Designing a minibinder against DNA polymerase III subunit chi

The surface our binder covers on DNA polymerase III subunit chi, from Thermoanaerobaculum, is made largely of loops, with helix and strand at the edges. It offers aromatic rings, prolines, backbone carbonyls and several acidic side chains. The binder, 87 residues long, faces it with two strands and a helix. All structures here are computer models, and their effects on binding are predicted, not measured.

Target sequence: MVLLHRLSGSKKALDACRLVEKLYLAGEKVVVWFQDQGRAAIFDQYLWTFSDTSFVPHRLVVEKGEVEEPVAIVVGELVNPNQASHLVVVEPPKNYKGIRGFTQVHDLLLAGEERKDKWEAAGFQVEEARTR

Starting binder: MEYIEVEGERLERSKENPNIYSVKLGDYTVEVEKEKEGDEIYYLARLYREKSDDEKTLLIPKRLKGKSLEEVAEILVENVKRYLAQR

Predicted starting complex, target first:
């Protein structure tokens, strides 16, 4: 199932950090999926420091293999090295390979972005995330 | 004071820098430093991850105002301990 998170602000990276932290604190494992290596590298550092009290153990995945961290940041090819049930999509997918291996997909949408029809055409059930 | 105790962990005062208290929790090191800037007191909270016996990677540099040394240390120690217990 795909949850659409429609963001009210312009700070997608910050909202992604907050979502990932919420999932981590709930005891969930997460893959955060980027297409651009540079944006992933920035997010990797930002996830450590986005708030004064945050602590989200994570790893930017650069080599094949399993990772112990509850949050794995992956770029391009979708892999699930920490056996996560949650996928956070930060950039539009270039393909849908491997997405069905996750039980919950989170897609972050800024104002003016829309992907509901693309998810449905790819055969996913789509719901809107609650704002509370 | 030679140490502080938070969340059941003993942060020991550094011999090299008496403003620093630290403890190793698994492959993480929690470090809290008292920093004075004019009349303001801040606590610089650091979290390191050890990649090997001789290499540490700084993960978190946070400057916290309005908290005590014990409060800052408690936040980091609690978070690291929760993570280590889960993995």

At the outset, binder strand residues L47, L59 and I60 meet the target's W48 and F55, while K62 hydrogen-bonds to the target loop at S51, D52 and S54. The binder's helix lies over target T53, F55, P57 and P70, and its R49 and R87 pair with target E69 and E68. Each round applies mutations to the current lead, the best binder so far.

1. What happens with L64H in a strand and I75N in the helix? The pair comes out ahead in the prediction and becomes the current lead. L64 rested against target D52 and I75 against T53; their replacements only graze that loop, and binder K62 loses a hydrogen bond to S54. Polar side chains may suit this polar patch, but the contacts do not explain the gain.

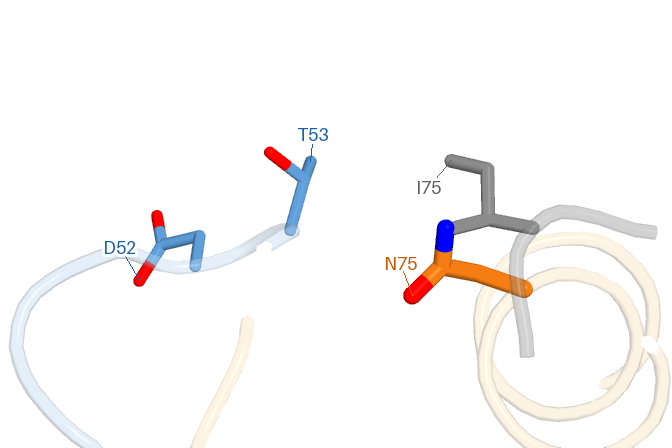
I75N beside target D52 and T53; in close-ups, old side chains are gray, new ones orange and target residues blue. Dashes in these pictures mark polar contacts in a single prediction; the discussion ignores those that don't recur across predictions.

2. How does the lead take L47K with N75Q? It falls far behind in the prediction, and the model cannot place the binder reliably. L47 lay against target W48, while N75 brushed D52 and T53. Putting a charge beside the tryptophan is a plausible cost, though the longer glutamine may contribute.

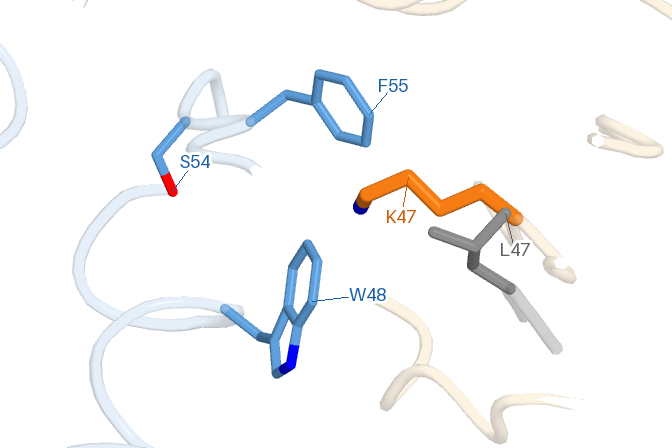
L47K with target W48, S54 and F55.

3. What about L76F and N79Q, both in the helix? The prediction puts this variant far behind, with no trustworthy docking. In the lead, L76 skims target F55 and N79 sits against it. Both replacements are larger, so they may crowd the ring.

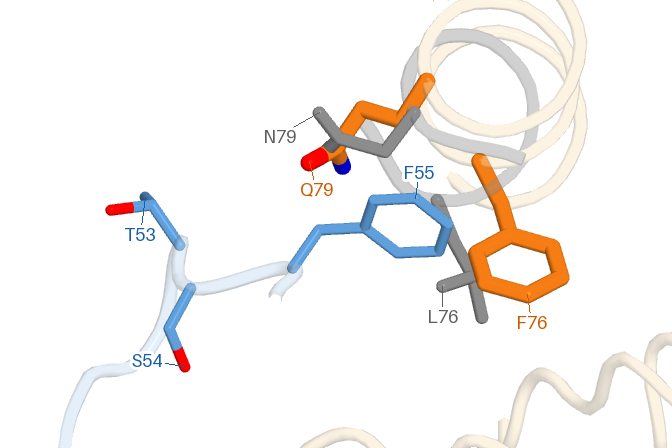
N79Q and L76F near target T53, S54 and F55.

4. Where do the strand mutations R49F and L59A leave us? Far behind in the prediction. Binder R49 lay against the like-charged target R59, and L59 against W48. Neither replacement keeps a steady contact, and the binder shifts. Whatever repulsion is relieved apparently cannot make up for the lost packing.

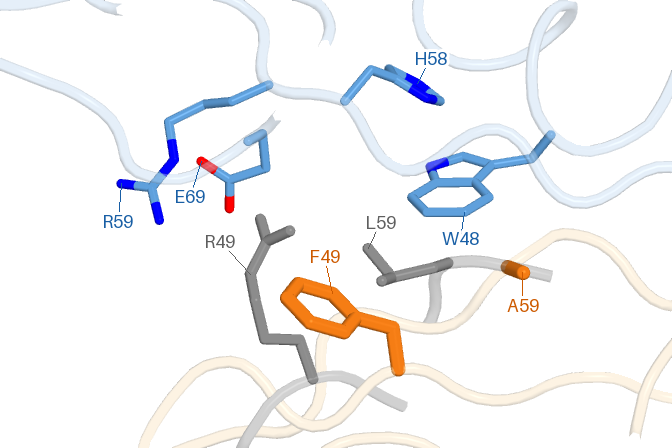
R49F and L59A with target W48, H58, R59 and E69.

5. And N75H with V80A, along the helix? This pair comes out far behind in the prediction. H75 presses on target T53 and F55, where asparagine only brushed the loop, but A80 gives up valine's hold on F55. The binder moves, finding new bonds to target E68 while L59 leaves W48 and K62 releases the D52 backbone. The new contacts seem a poor trade for the old.

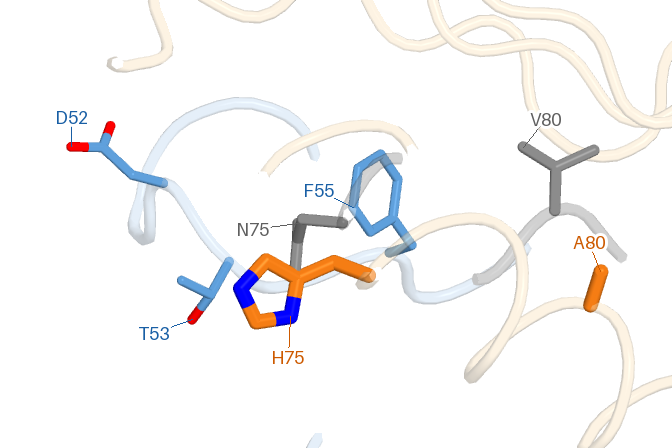
N75H and V80A with target D52, T53 and F55.

6. What comes of two lysines, L59K and L76K? The variant lands behind in the prediction. K76 exchanges a faint contact with target F55 for a hydrogen bond to the D52 backbone, but K59 loses W48. In the shifted pose, binder I60 also leaves W48, and K62 drops its bonds to the S51 and D52 backbone. A charged side chain probably covers tryptophan poorly here.

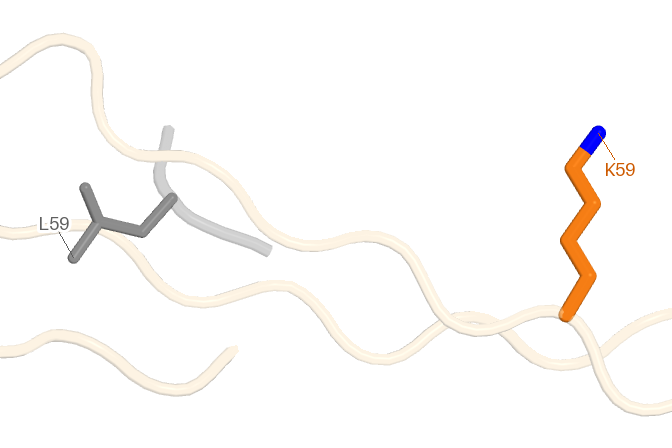
L59K, with the old binder laid onto the new pose and no target residue near enough to draw.

7. How do H64L, restoring the original leucine, and Q86R, late in the helix, fare? They come out ahead in the prediction, and both carry forward. Q86 scarcely reached target Y24; R86 lies against Y24 and G27 and hydrogen-bonds to the backbone of Y24 and E28. Arginine's length and multiple donors suit such carbonyls. L64 also regains its packing on target D52 and N75 settles against T53, so the credit may be shared.

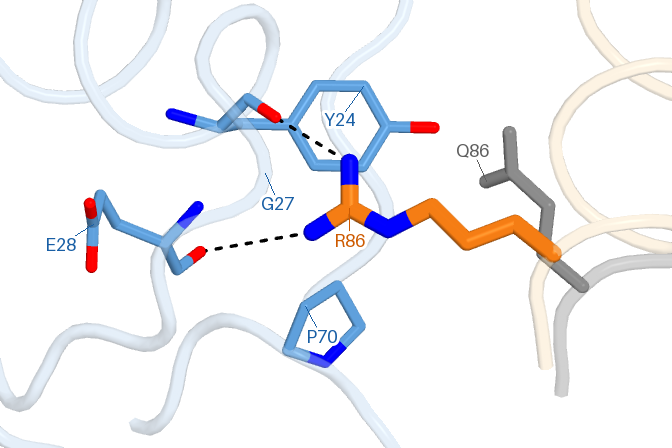
Q86R with target Y24, G27, E28 and P70.

8. What do the aromatic mutations L59F and R86Y bring? A result far behind in the prediction, with the binder's placement uncertain. Leucine covered target W48, and arginine bonded to the backbone of Y24 and E28. Tyrosine is unlikely to reproduce those bonds, and phenylalanine may fit differently against the tryptophan.

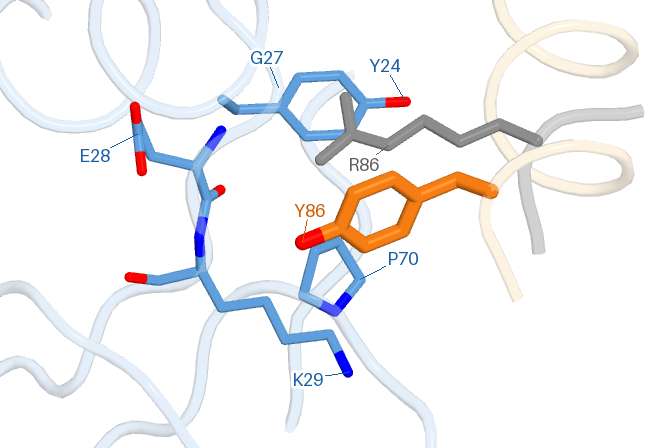
R86Y with target Y24, G27, E28, K29 and P70.

9. Now consider methionine in both strand and helix: how do K62M and Y83M do? The prediction leaves them far behind and yields no dependable complex. K62 bonded to the backbone of target S51, D52 and S54, while Y83 spread across F55, P57 and P70. Methionine has neither lysine's hydrogen-bond donors nor tyrosine's flat face, so either loss could matter.

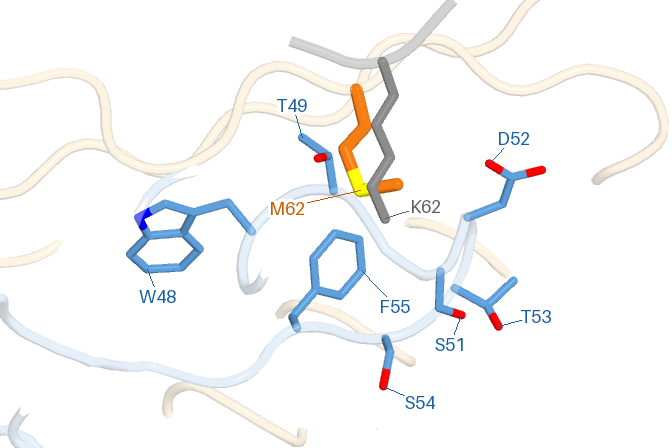
K62M with target W48, T49 and the loop from S51 to F55.

10. What follows from I60R in a strand and R87F at the binder's tail? This design also comes out far behind in the prediction, without a settled pose. I60 touched target W48, and R87 formed a salt bridge with E68. Phenylalanine cannot pair with a glutamate, but this round cannot separate that loss from the new charge at 60.

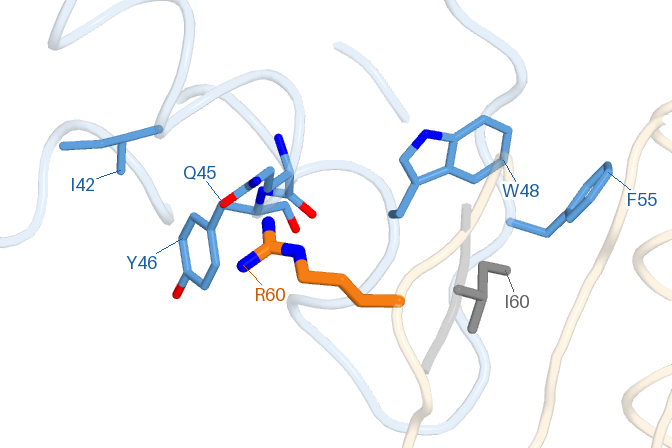
I60R, laid onto the earlier design's pose, with target I42, Q45, Y46, W48 and F55.

11. And if I60R is paired with L47A? It ends up behind in the prediction. R60 lies against target W48 as isoleucine did, so arginine there does not by itself prevent docking. A47 loses leucine's contacts with W48 and F55, and the salt bridges from binder R49 to E69 and R87 to E68 disappear. L59 reaches F55 and K62 adds a bond to S54, apparently too little to compensate.

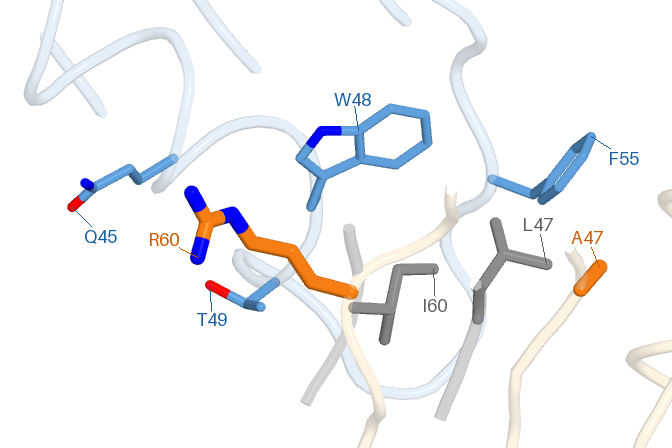
I60R and L47A with target Q45, W48, T49 and F55.

12. How about I60V together with R87H? Far behind is the prediction, and no convincing arrangement emerges. Valine offers less surface to target W48 than isoleucine did, and histidine, short and mostly neutral, is unlikely to keep arginine's salt bridge with E68.

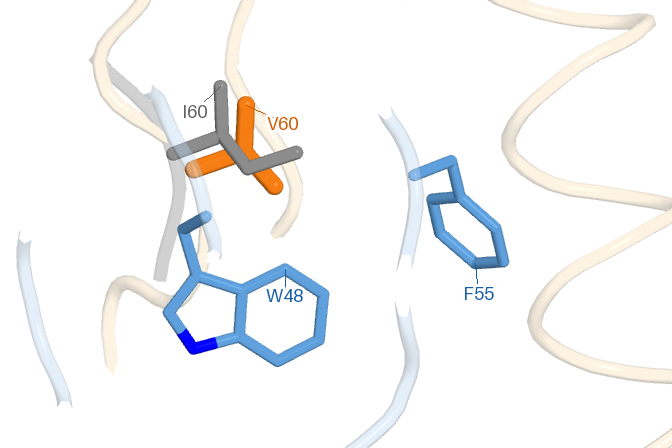
I60V, laid onto the earlier design's pose, with target W48 and F55.

13. What do two phenylalanines, L59F and Y83F, do? They come out far behind in the prediction. Yet F59 still meets target W48, and F83 still covers F55, P57 and P70. The only contact to go is binder N75 on target T53, which hardly explains so large a drop.

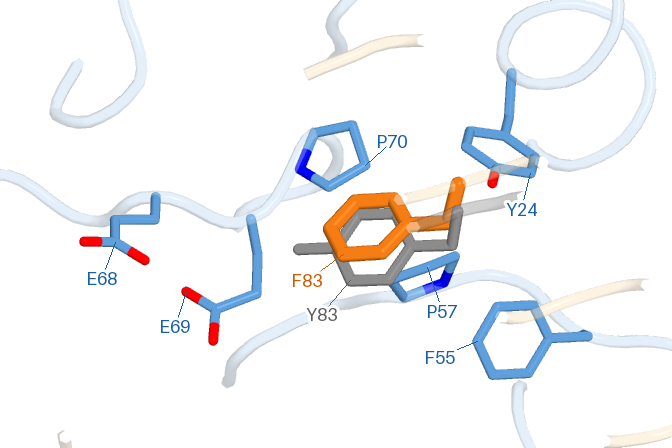
Y83F with target Y24, F55, P57, E68, E69 and P70.

14. Where does L64F with R86H stand? The prediction places it behind the current lead. F64 rests on target D52 as leucine did, but H86 keeps none of arginine's contacts with Y24, G27 and E28, and N75 slips off T53. Histidine is probably too short to reach those carbonyls.

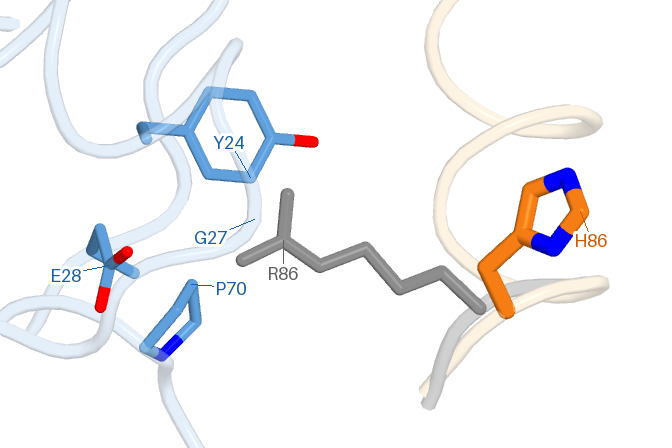
R86H with target Y24, G27, E28 and P70.

15. What of N75S and Y83F, both helix mutations? The variant trails far behind in the prediction. S75 loses asparagine's contact with target T53, F83 keeps P57 and P70 but leaves F55, and binder R86 loses its bond to E28. Both designs with Y83F have fallen steeply, which suggests the hydroxyl matters, although that mutation never appears alone.

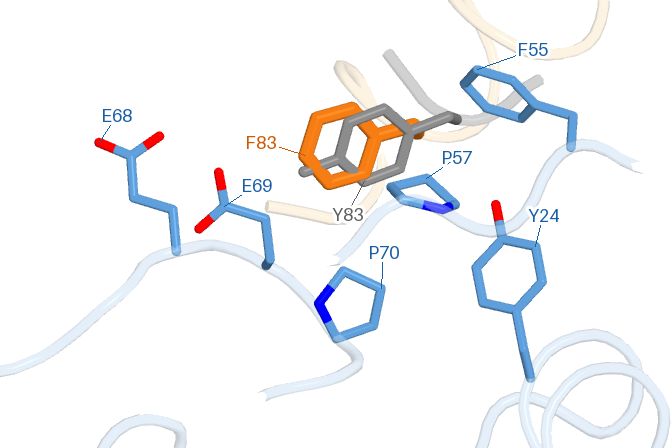
Y83F with target Y24, F55, P57, E68, E69 and P70.

16. What is the effect of D27S, in a binder loop, with R86K? The pair comes out behind in the prediction. Serine removes a negative charge near target E68, which ought to be favorable. Lysine keeps arginine's charge but none of its contacts with target Y24, G27 and E28, suggesting that this site needs the guanidinium group's shape and donors.

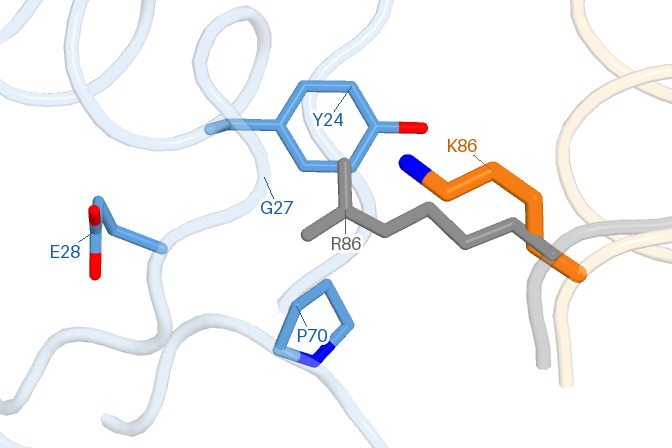
R86K with target Y24, G27, E28 and P70.

17. How do the strand neighbors I60M and P61I perform? They come out ahead in the prediction and join the current lead. M60 stays on target W48, and I61, like the proline, only grazes T49. The gains are next door: binder L59 forms a backbone hydrogen bond to W48, and K62 adds a bond to S54. Replacing proline may let the strand lie more favorably, or flexible methionine may fit the ring better.

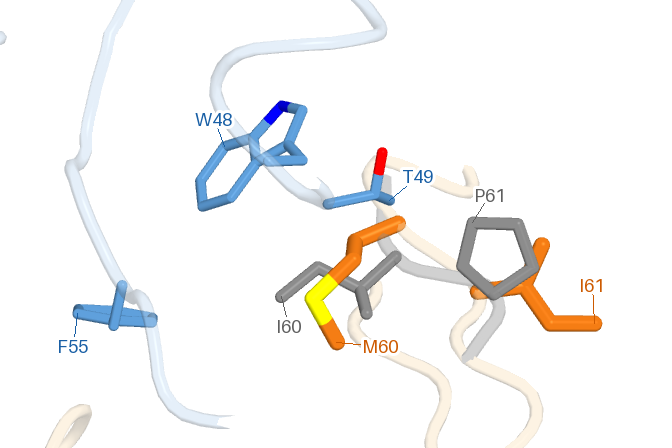
I60M and P61I with target W48, T49 and F55.

18. What happens with G26E, in a loop, and L59F? The design drops behind in the prediction. Neither glycine nor glutamate at 26 makes steady contact with the target. F59 keeps the backbone bond to target W48 but loses leucine's packing there, and binder L47 leaves that ring too, while K67 picks up D52. Phenylalanine seems a less suitable partner for W48.

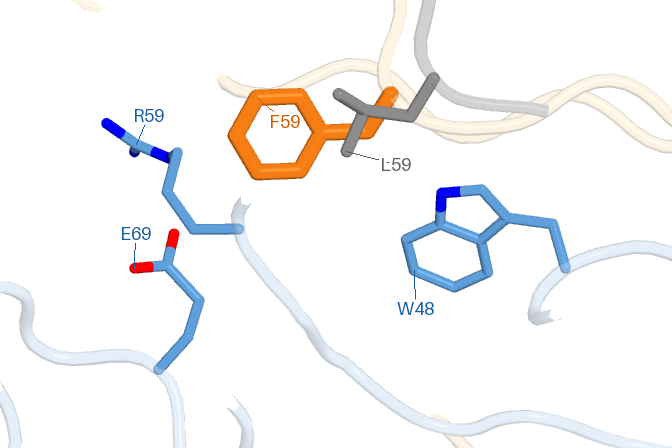
L59F with target W48, R59 and E69.

19. And N79K in the helix with R87M at the tail? This pair comes out behind in the prediction. K79 stays on target F55 and adds a bond to the T53 backbone, but M87 merely brushes E68, where arginine made a salt bridge. Binder R49 also loses E68, L59 its backbone bond to W48, and N75 its contact with T53, while K51 nears the like-charged target R59. These changes probably outweigh the new bond and Y83's added contact with target Y24.

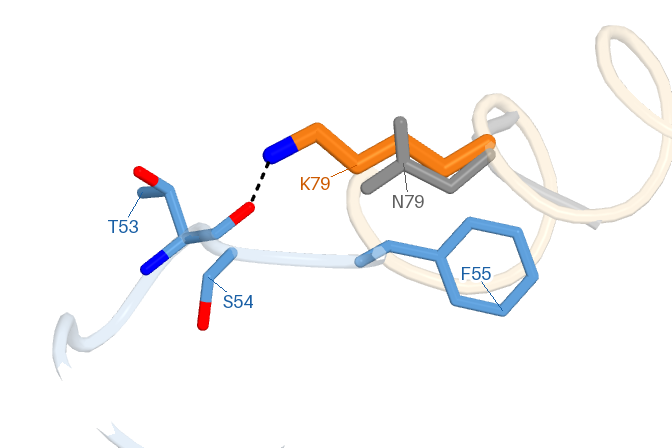
N79K with target T53, S54 and F55.

The best design overall is the lead from round 17, carrying I60M, P61I, I75N and Q86R. It comes out far ahead of the start in the prediction, with a confidently modelled interface.

Final binder: MEYIEVEGERLERSKENPNIYSVKLGDYTVEVEKEKEGDEIYYLARLYREKSDDEKTLLMIKRLKGKSLEEVAENLVENVKRYLARR

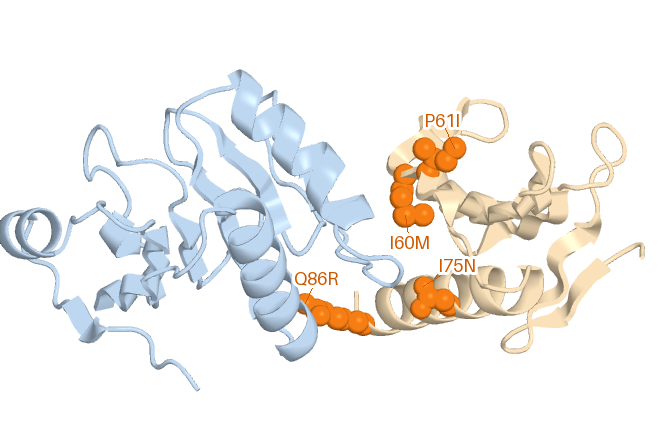
The whole final complex, with the target pale blue, the binder pale orange and side chains that differ from the start as orange spheres.

So what does this target want? Since mutations came in pairs, individual preferences are inferences. The predictions favor nonpolar cover for its W48 and F55: binder L47, L59 and M60 on the tryptophan, and L47, L76 and V80 on the phenylalanine, joined by N79. They favor tyrosine at 83 across target F55, P57 and P70, with L64 and N75 resting on D52 and T53.

Around that core, they favor lysine at 62 for the target's S51 to S54 loop, arginine at 86 for the backbone of Y24 and E28, and arginines at 49 and 87 for the acidic E68 and E69. They weigh against alanine at 47, 59 or 80, lysine at 47 or 59, phenylalanine at 59 or 83, added bulk at 76 and 79, and replacing K62 or those arginines, even for the sake of relieving a nearby like charge.